Variants of a nanobody against beta-phosphoglucomutase

How do you hold a surface that is oily, charged and edged with bare backbone all at once? That was the problem posed by this site on bacterial beta-phosphoglucomutase. A helix displayed phenylalanine and leucine among lysines and an arginine, while the strand beside it offered backbone hydrogen bonds. A binder had to cover the nonpolar groups without leaving the polar ones buried and unpaired.

The target's sequence was: MSNSIFRTDIQKLFPELPIEGAIFDLDGVLTDTSELHYLAWKKLADEEMIDFSRKDNEALRGIPRRESLLLILKNKEVSEIQIQEMMARKNKNYVESISTLTSKDLLPGAQKLLESFKNGGIKIALGSASKNARSVINNLGIAHFFDAVADGESVVHQKPAPDLFLYAAKRIGVQPSKCVVFEDAAAGIDAAQAAGMWAIGIGPQTRFSTAHIICKNLRGLTLKKISFLLTRVSGT

The starting nanobody was: QLQLVESGGGLVQAGGSMRLSCAASGTFSIYVMGWHRQAPGKQRELVAKILEDIGAYDDSVKGRFTISRDNTKNTVYLQMNSLKVEDTAVYYCAAQLSPDSPRLYWGQGTQVTVSS

Predicted starting complex, target first:
């Protein structure tokens, strides 16, 4: 027993936390790149003489790049070679636009929540389907918070499969049952549940059927609030 | 003294919906409000709780139940959808006034009965 009187007293003031790791999705959680994605798709659509509106772009939420392109193309028949070229062109447009991101593009509360977790000794991972995730967090000035990054090239099976989040948890050395996932898409919440993790949905209540906690946004969230909300105590 | 008054319970068929309400007396700022339930012969268990506008749910009800709160009326609601016979219980409203006080205030309970 290597408890000092000082260390024992501190443990009584700071009870055991229900989580040891936090895994953040990128888009819609830490930053809103939906406008950049829209502009990249719009540029492609204009070059192909296809009508594409902001309303059309909302239907692409959480949809992989190839499937998003197929929705934009509708009835237009294109070869697989053309599909690959169009996806690359969209990605080039998007990559150029993400170079303009700064810390001003963080969603409200994102930095303070990351700070709260870091200060609380919680391991932090990124779990993003995007192949551009590392560039985005570098430009946002938040890369230093992350102990690991799981991105679109880290696993074969994407959300709603649990693989991305299980990989992230392994990289930060935290058991899934001690991880909490922050997600804005139903597929990501499903992935967190399949991984055996706590799931926090960011967005409107109607979007999330399996999240343990549902928040409108990150404003005012702290490790203490999340730990309290996750703790199952008699009479609370 | 804070008093909690539940309403909205009753009999409902499986697959149906029901909304519970709980009004808190007075003008106190309430830190957390929540719903617990106790089925016959079982321990009282947390169903859902809400801190500010942030809801948290037990595994058995997530995706089916929604907790919400009107702070101007000190009222908490529980919207219960896709009800199952296993949801049959007495539902109790609970409130905690501050993070520094563990004391909970309880309502009298309202019966929810889900028939097959």

Nobody measured binding here; every structure and outcome came from a model that predicts protein structures. Residues are numbered sequentially along each chain, not by an antibody scheme.

At the start, much of the contact came from the binder's CDR2. Its G55 and Y57 paired backbone to backbone with I214 and H212 of the target. Its L51, I54 and A56 gathered around the target's L229, and its E52 and D58 formed salt bridges to the target's K225 and R232. From CDR1, Y31 and V32 leaned against the target's F228. Each round made two mutations in the working design, meaning the best variant so far, and was judged against it.

1. Round one changed the binder's E to D at position 52 and Y to M at position 57. Predicted binding was greatly reduced. The model could not place this variant with confidence, so only the old contacts offered clues. Aspartate, a carbon shorter than glutamate, may have fallen short of the target's K225, and losing the tyrosine may have unsettled the backbone pairing with its H212. The starting sequence remained the working design.

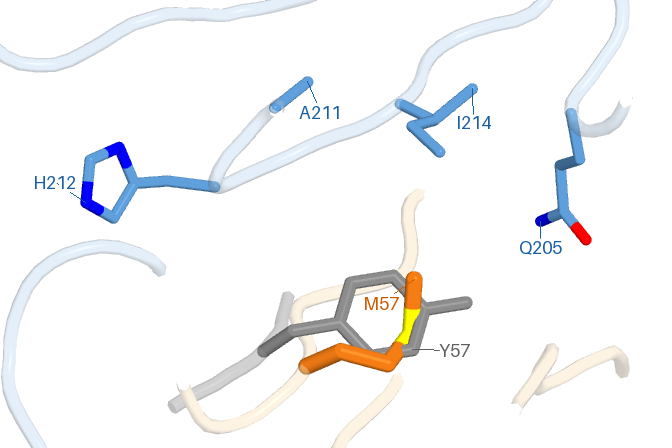
Y to M at position 57, with the old side chain in gray, the new one in orange, and target residues Q205, A211, H212 and I214 in blue. These views use one predicted model apiece and draw its polar contacts as dashes; some don't hold up in repeat predictions, and the text doesn't count them.

2. Next came Y to L at position 57 and Q to H at position 96, in CDR3. This was a large predicted loss, and neither mutation was kept. Again no reliable complex emerged. The binder's Q96 had only grazed the target's F228 and T236, whereas Y57 had been paired with its H212. That made the tyrosine the likelier cause, although the histidine could not be excluded.

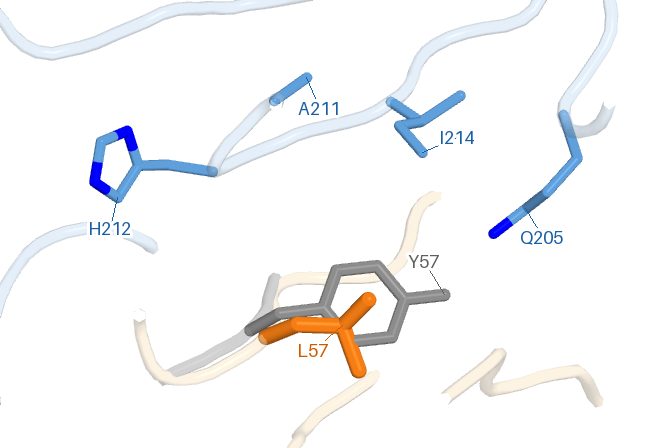
Y to L at position 57, with the variant overlaid on the earlier design's pose, beside target residues Q205, A211, H212 and I214.

3. With G to F at position 55 and P to L at position 99, the nanobody was far more likely to bind, by the model. F55 kept the backbone bond to the target's I214 and laid its ring against that residue and Q205. In CDR3, where proline had made no lasting contact, L99 reached the target's K224, K225 and F228. Both mutations plausibly helped by burying more surface, although the binder's T66 lost touch with the target's Q205. This became the working design.

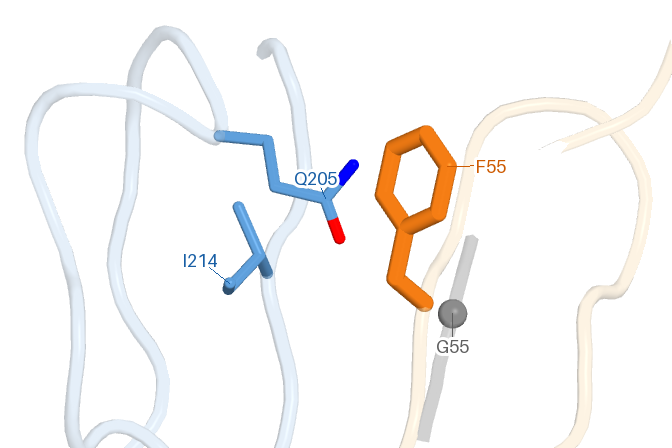
G to F at position 55, with target residues Q205 and I214.

4. The same sites then took F to I at position 55 and L to F at position 99. Predicted affinity decreased. I55 held the backbone bond but lost the side-chain contacts with the target's Q205 and I214, while F99 touched the target's K224 and F228 but no longer K225. All these side chains are hydrophobic, which suggested that shape mattered as well as oiliness. F55 and L99 stayed.

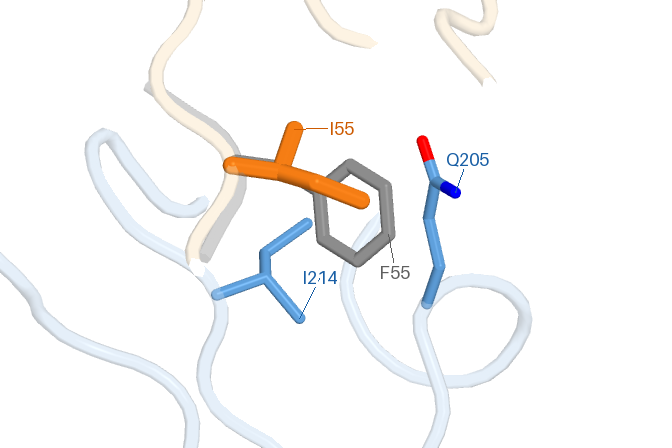
F to I at position 55, with target residues Q205 and I214.

5. Round five combined D to G at position 53 with Y to W at position 57, and gave a much poorer predicted binder. In the working design, Y57 now lay against the target's I214 and hydrogen-bonded to its Q205. Tryptophan touched both and kept the backbone pairing, but lacked that bond to Q205. Position 53 only brushed the target either way, though glycine may have loosened the loop. The binder's L51 and K62 also lost their close fit with the target's F228 and H212, respectively. Both mutations were dropped.

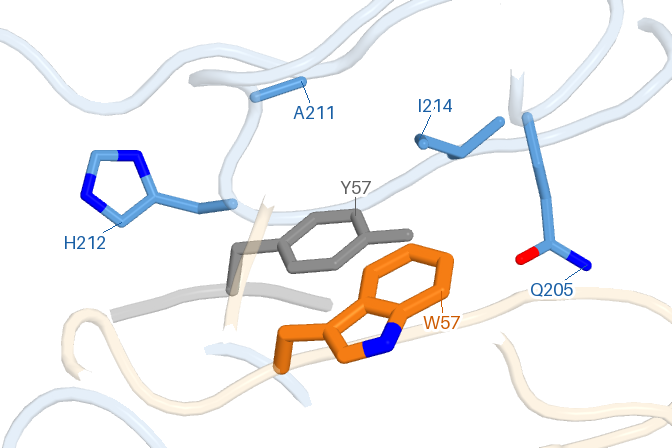
Y to W at position 57, with target residues Q205, A211, H212 and I214.

6. After V to T at position 32 and A to S at position 56, predicted binding was reduced. T32 still met the target's F228, as valine had. S56 exchanged alanine's nonpolar contact with the target's L229 for a hydrogen bond to that residue's backbone. A hydroxyl must shed water to enter an interface, and the new bond may not have repaid that cost. The working design stood.

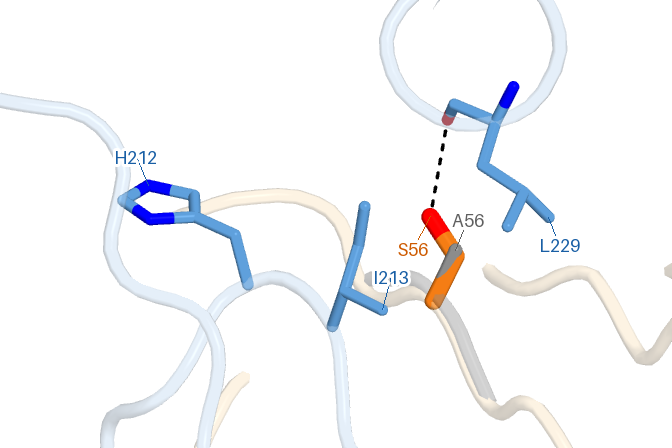
A to S at position 56, with target residues H212, I213 and L229.

7. This round tried F to Y at position 55 and Y to H at position 57. The result was a predicted loss, so neither was carried forward. Y55 reproduced the contacts of phenylalanine, and the binder's T66 returned to the target's Q205. H57, however, kept only its backbone pairing, giving up the target's Q205 and I214. The contacts pointed toward position 57, where the smaller ring probably lacked tyrosine's reach.

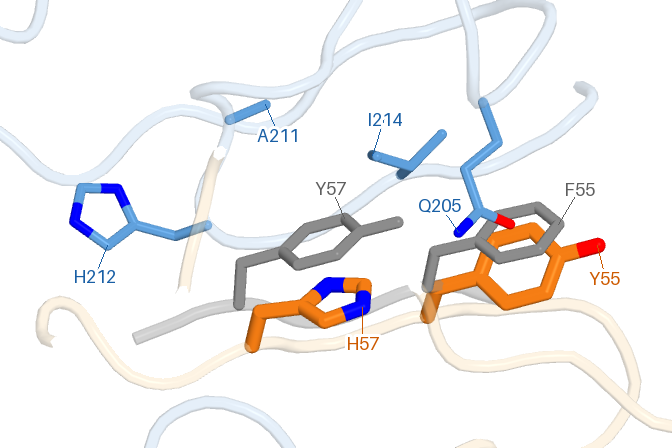
F to Y at position 55 and Y to H at position 57, with target residues Q205, A211, H212 and I214.

8. Then came L to P at position 51 and F to W at position 55. Predicted affinity decreased sharply, and the pair was set aside. The model settled on no trustworthy arrangement. L51 had rested against the target's K225, F228 and L229; proline would have removed much of that surface and might have distorted CDR2. Tryptophan's bulk may have added to the trouble.

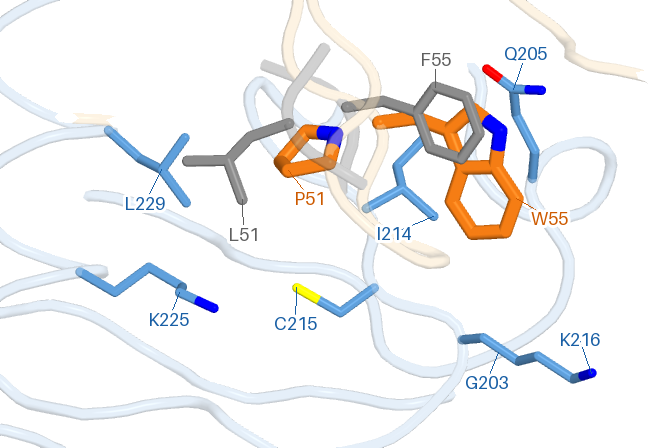
F to W at position 55 and L to P at position 51, with target residues G203, Q205, I214, C215, K216, K225 and L229.

9. A to Q at position 56, together with L to S at position 99, left the nanobody far less likely to bind, by the model. Its position on the target became uncertain. Glutamine was perhaps too large for the space where alanine had met the target's L229, and serine too small and polar to replace leucine against its K224, K225 and F228. Neither was retained.

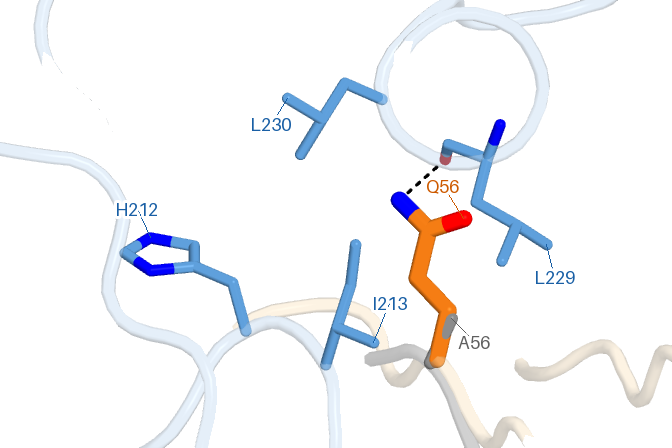
A to Q at position 56, with target residues H212, I213, L229 and L230.

10. Round ten made V to S at position 32 and D to L at position 100. Predicted binding was improved. S32 remained against the target's F228. Position 100 gave up a salt bridge to the target's K224 and instead touched its L13, as L99 now did too, while the binder's Y31 renewed its contact with the target's F228. Exposed salt bridges are often worth little in water, so a wider hydrophobic patch may have been the better trade. Both mutations entered the working design.

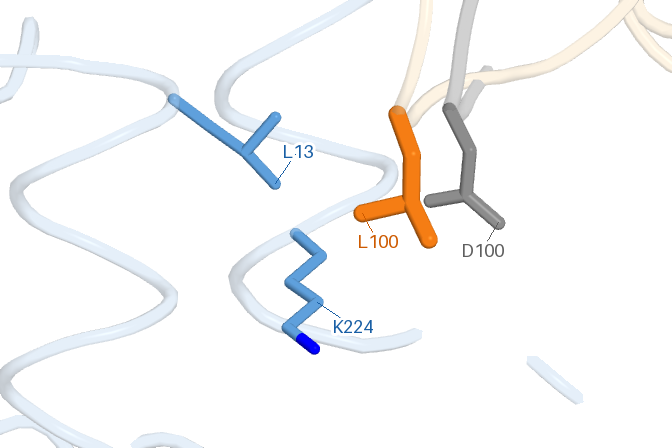
D to L at position 100, with target residues L13 and K224.

11. The mutations Y to F at position 31 and A to T at position 56 brought a large predicted loss. There was no dependable complex to inspect. Phenylalanine preserved the ring that had met the target's F228, so suspicion fell more on threonine, whose branched side chain may have crowded the target's L229. The missing tyrosine hydroxyl could also have mattered. Y31 and A56 stayed.

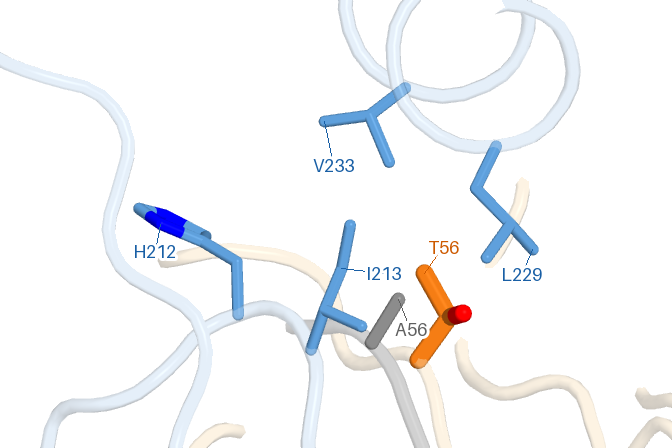
A to T at position 56, with target residues H212, I213, L229 and V233.

12. Pairing F to H at position 55 with A to Y at position 56 produced a far poorer predicted binder, which was discarded. The model could not say where it sat. Histidine put a more polar ring where phenylalanine had covered the target's Q205 and I214. Tyrosine needed much more room than alanine beside the target's L229, in keeping with the idea of a tight space there.

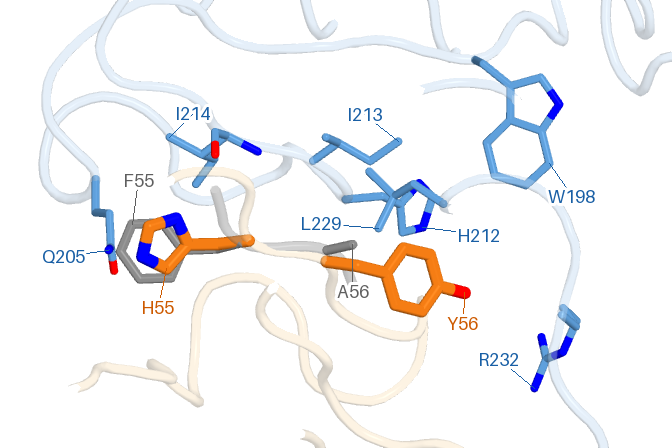
F to H at position 55 and A to Y at position 56, with target residues W198, Q205, H212, I213, I214, L229 and R232.

13. With F to K at position 55 and L to Y at position 99, predicted binding was greatly reduced. No convincing placement was found. Lysine would have brought a charge close to the target's nonpolar I214, and tyrosine may have fitted poorly where leucine had nestled among its L13, K224 and F228. The working design did not change.

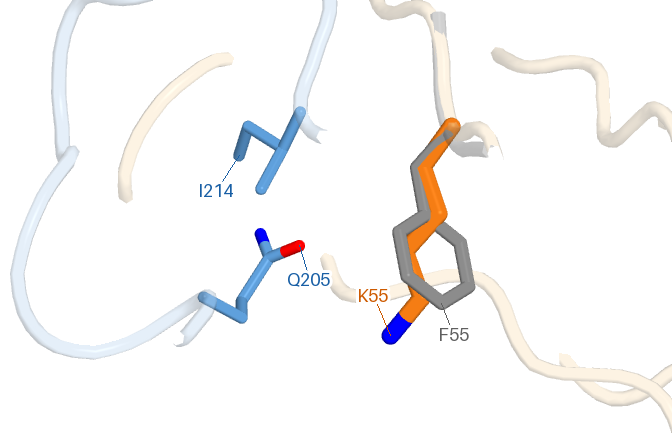
F to K at position 55, with target residues Q205 and I214.

14. Round fourteen introduced K to D at position 49 and F to M at position 55. Predicted affinity increased. K49 had touched the target's F228 and hydrogen-bonded to the backbone of F228 and T231. D49 instead lay against the target's R232 in a salt bridge, a charge reversal that plausibly suited this positive helix. M55 kept both the backbone bond and the side-chain contact with the target's I214, but not the contact with Q205. The binder's T66 now touched and hydrogen-bonded to that glutamine, and its I54 reached the target's K225. Both mutations were kept, though their shares of the gain could not be separated.

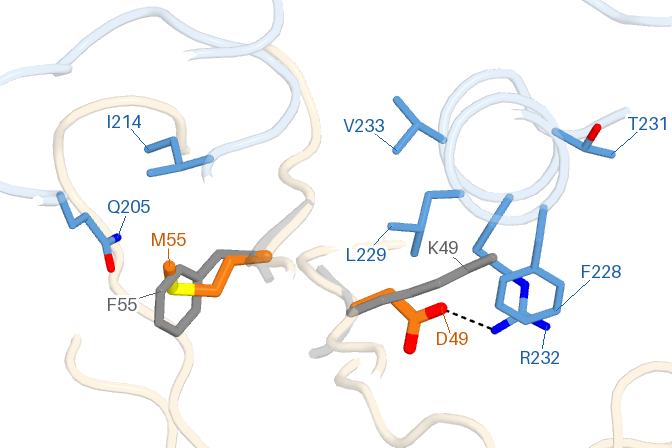
F to M at position 55 and K to D at position 49, with target residues Q205, I214, F228, L229, T231, R232 and V233.

That variant ranked highest in the series and was a far better predicted binder than the start. It carried S32, D49, M55, L99 and L100, from rounds three, ten and fourteen.

Its sequence was: QLQLVESGGGLVQAGGSMRLSCAASGTFSIYSMGWHRQAPGKQRELVADILEDIMAYDDSVKGRFTISRDNTKNTVYLQMNSLKVEDTAVYYCAAQLSLLSPRLYWGQGTQVTVSS

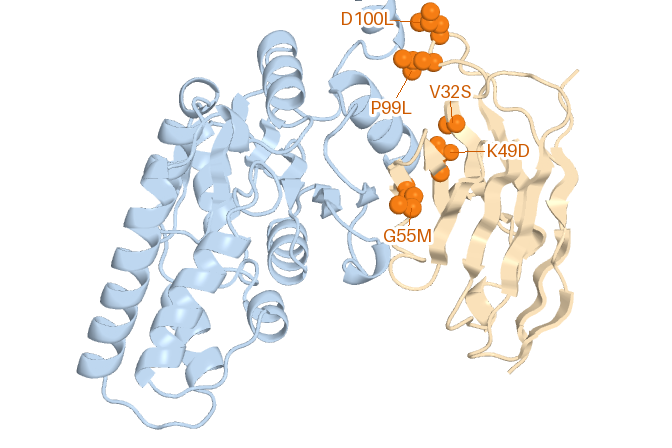
The whole final complex, with the target in pale blue, the binder in pale orange, and side chains that differ from the start as orange spheres.

So what did this target want? Because mutations came in pairs, preferences at single positions remained inferences. The predictions favored a CDR2 whose backbone paired with the target's H212 and I214. Position 55 did best with phenylalanine or methionine lying against the target's I214, position 56 with a small alanine beside its L229, and position 57 with tyrosine reaching its Q205.

Along the helix, the predictions favored hydrophobic cover: the binder's L51 and I54 around the target's L229, Y31 on its F228, and leucines at 99 and 100 extending the patch to its L13. Acidic side chains at binder positions 49 and 52 answered the target's R232 and K225.

The changes to avoid, by these predictions, were anything larger or more polar than alanine at 56, replacement of the tyrosine at 57, proline at 51, and serine or an aromatic ring at 99. At 55, variants with polar, charged, beta-branched or very bulky side chains were all poorer predicted binders.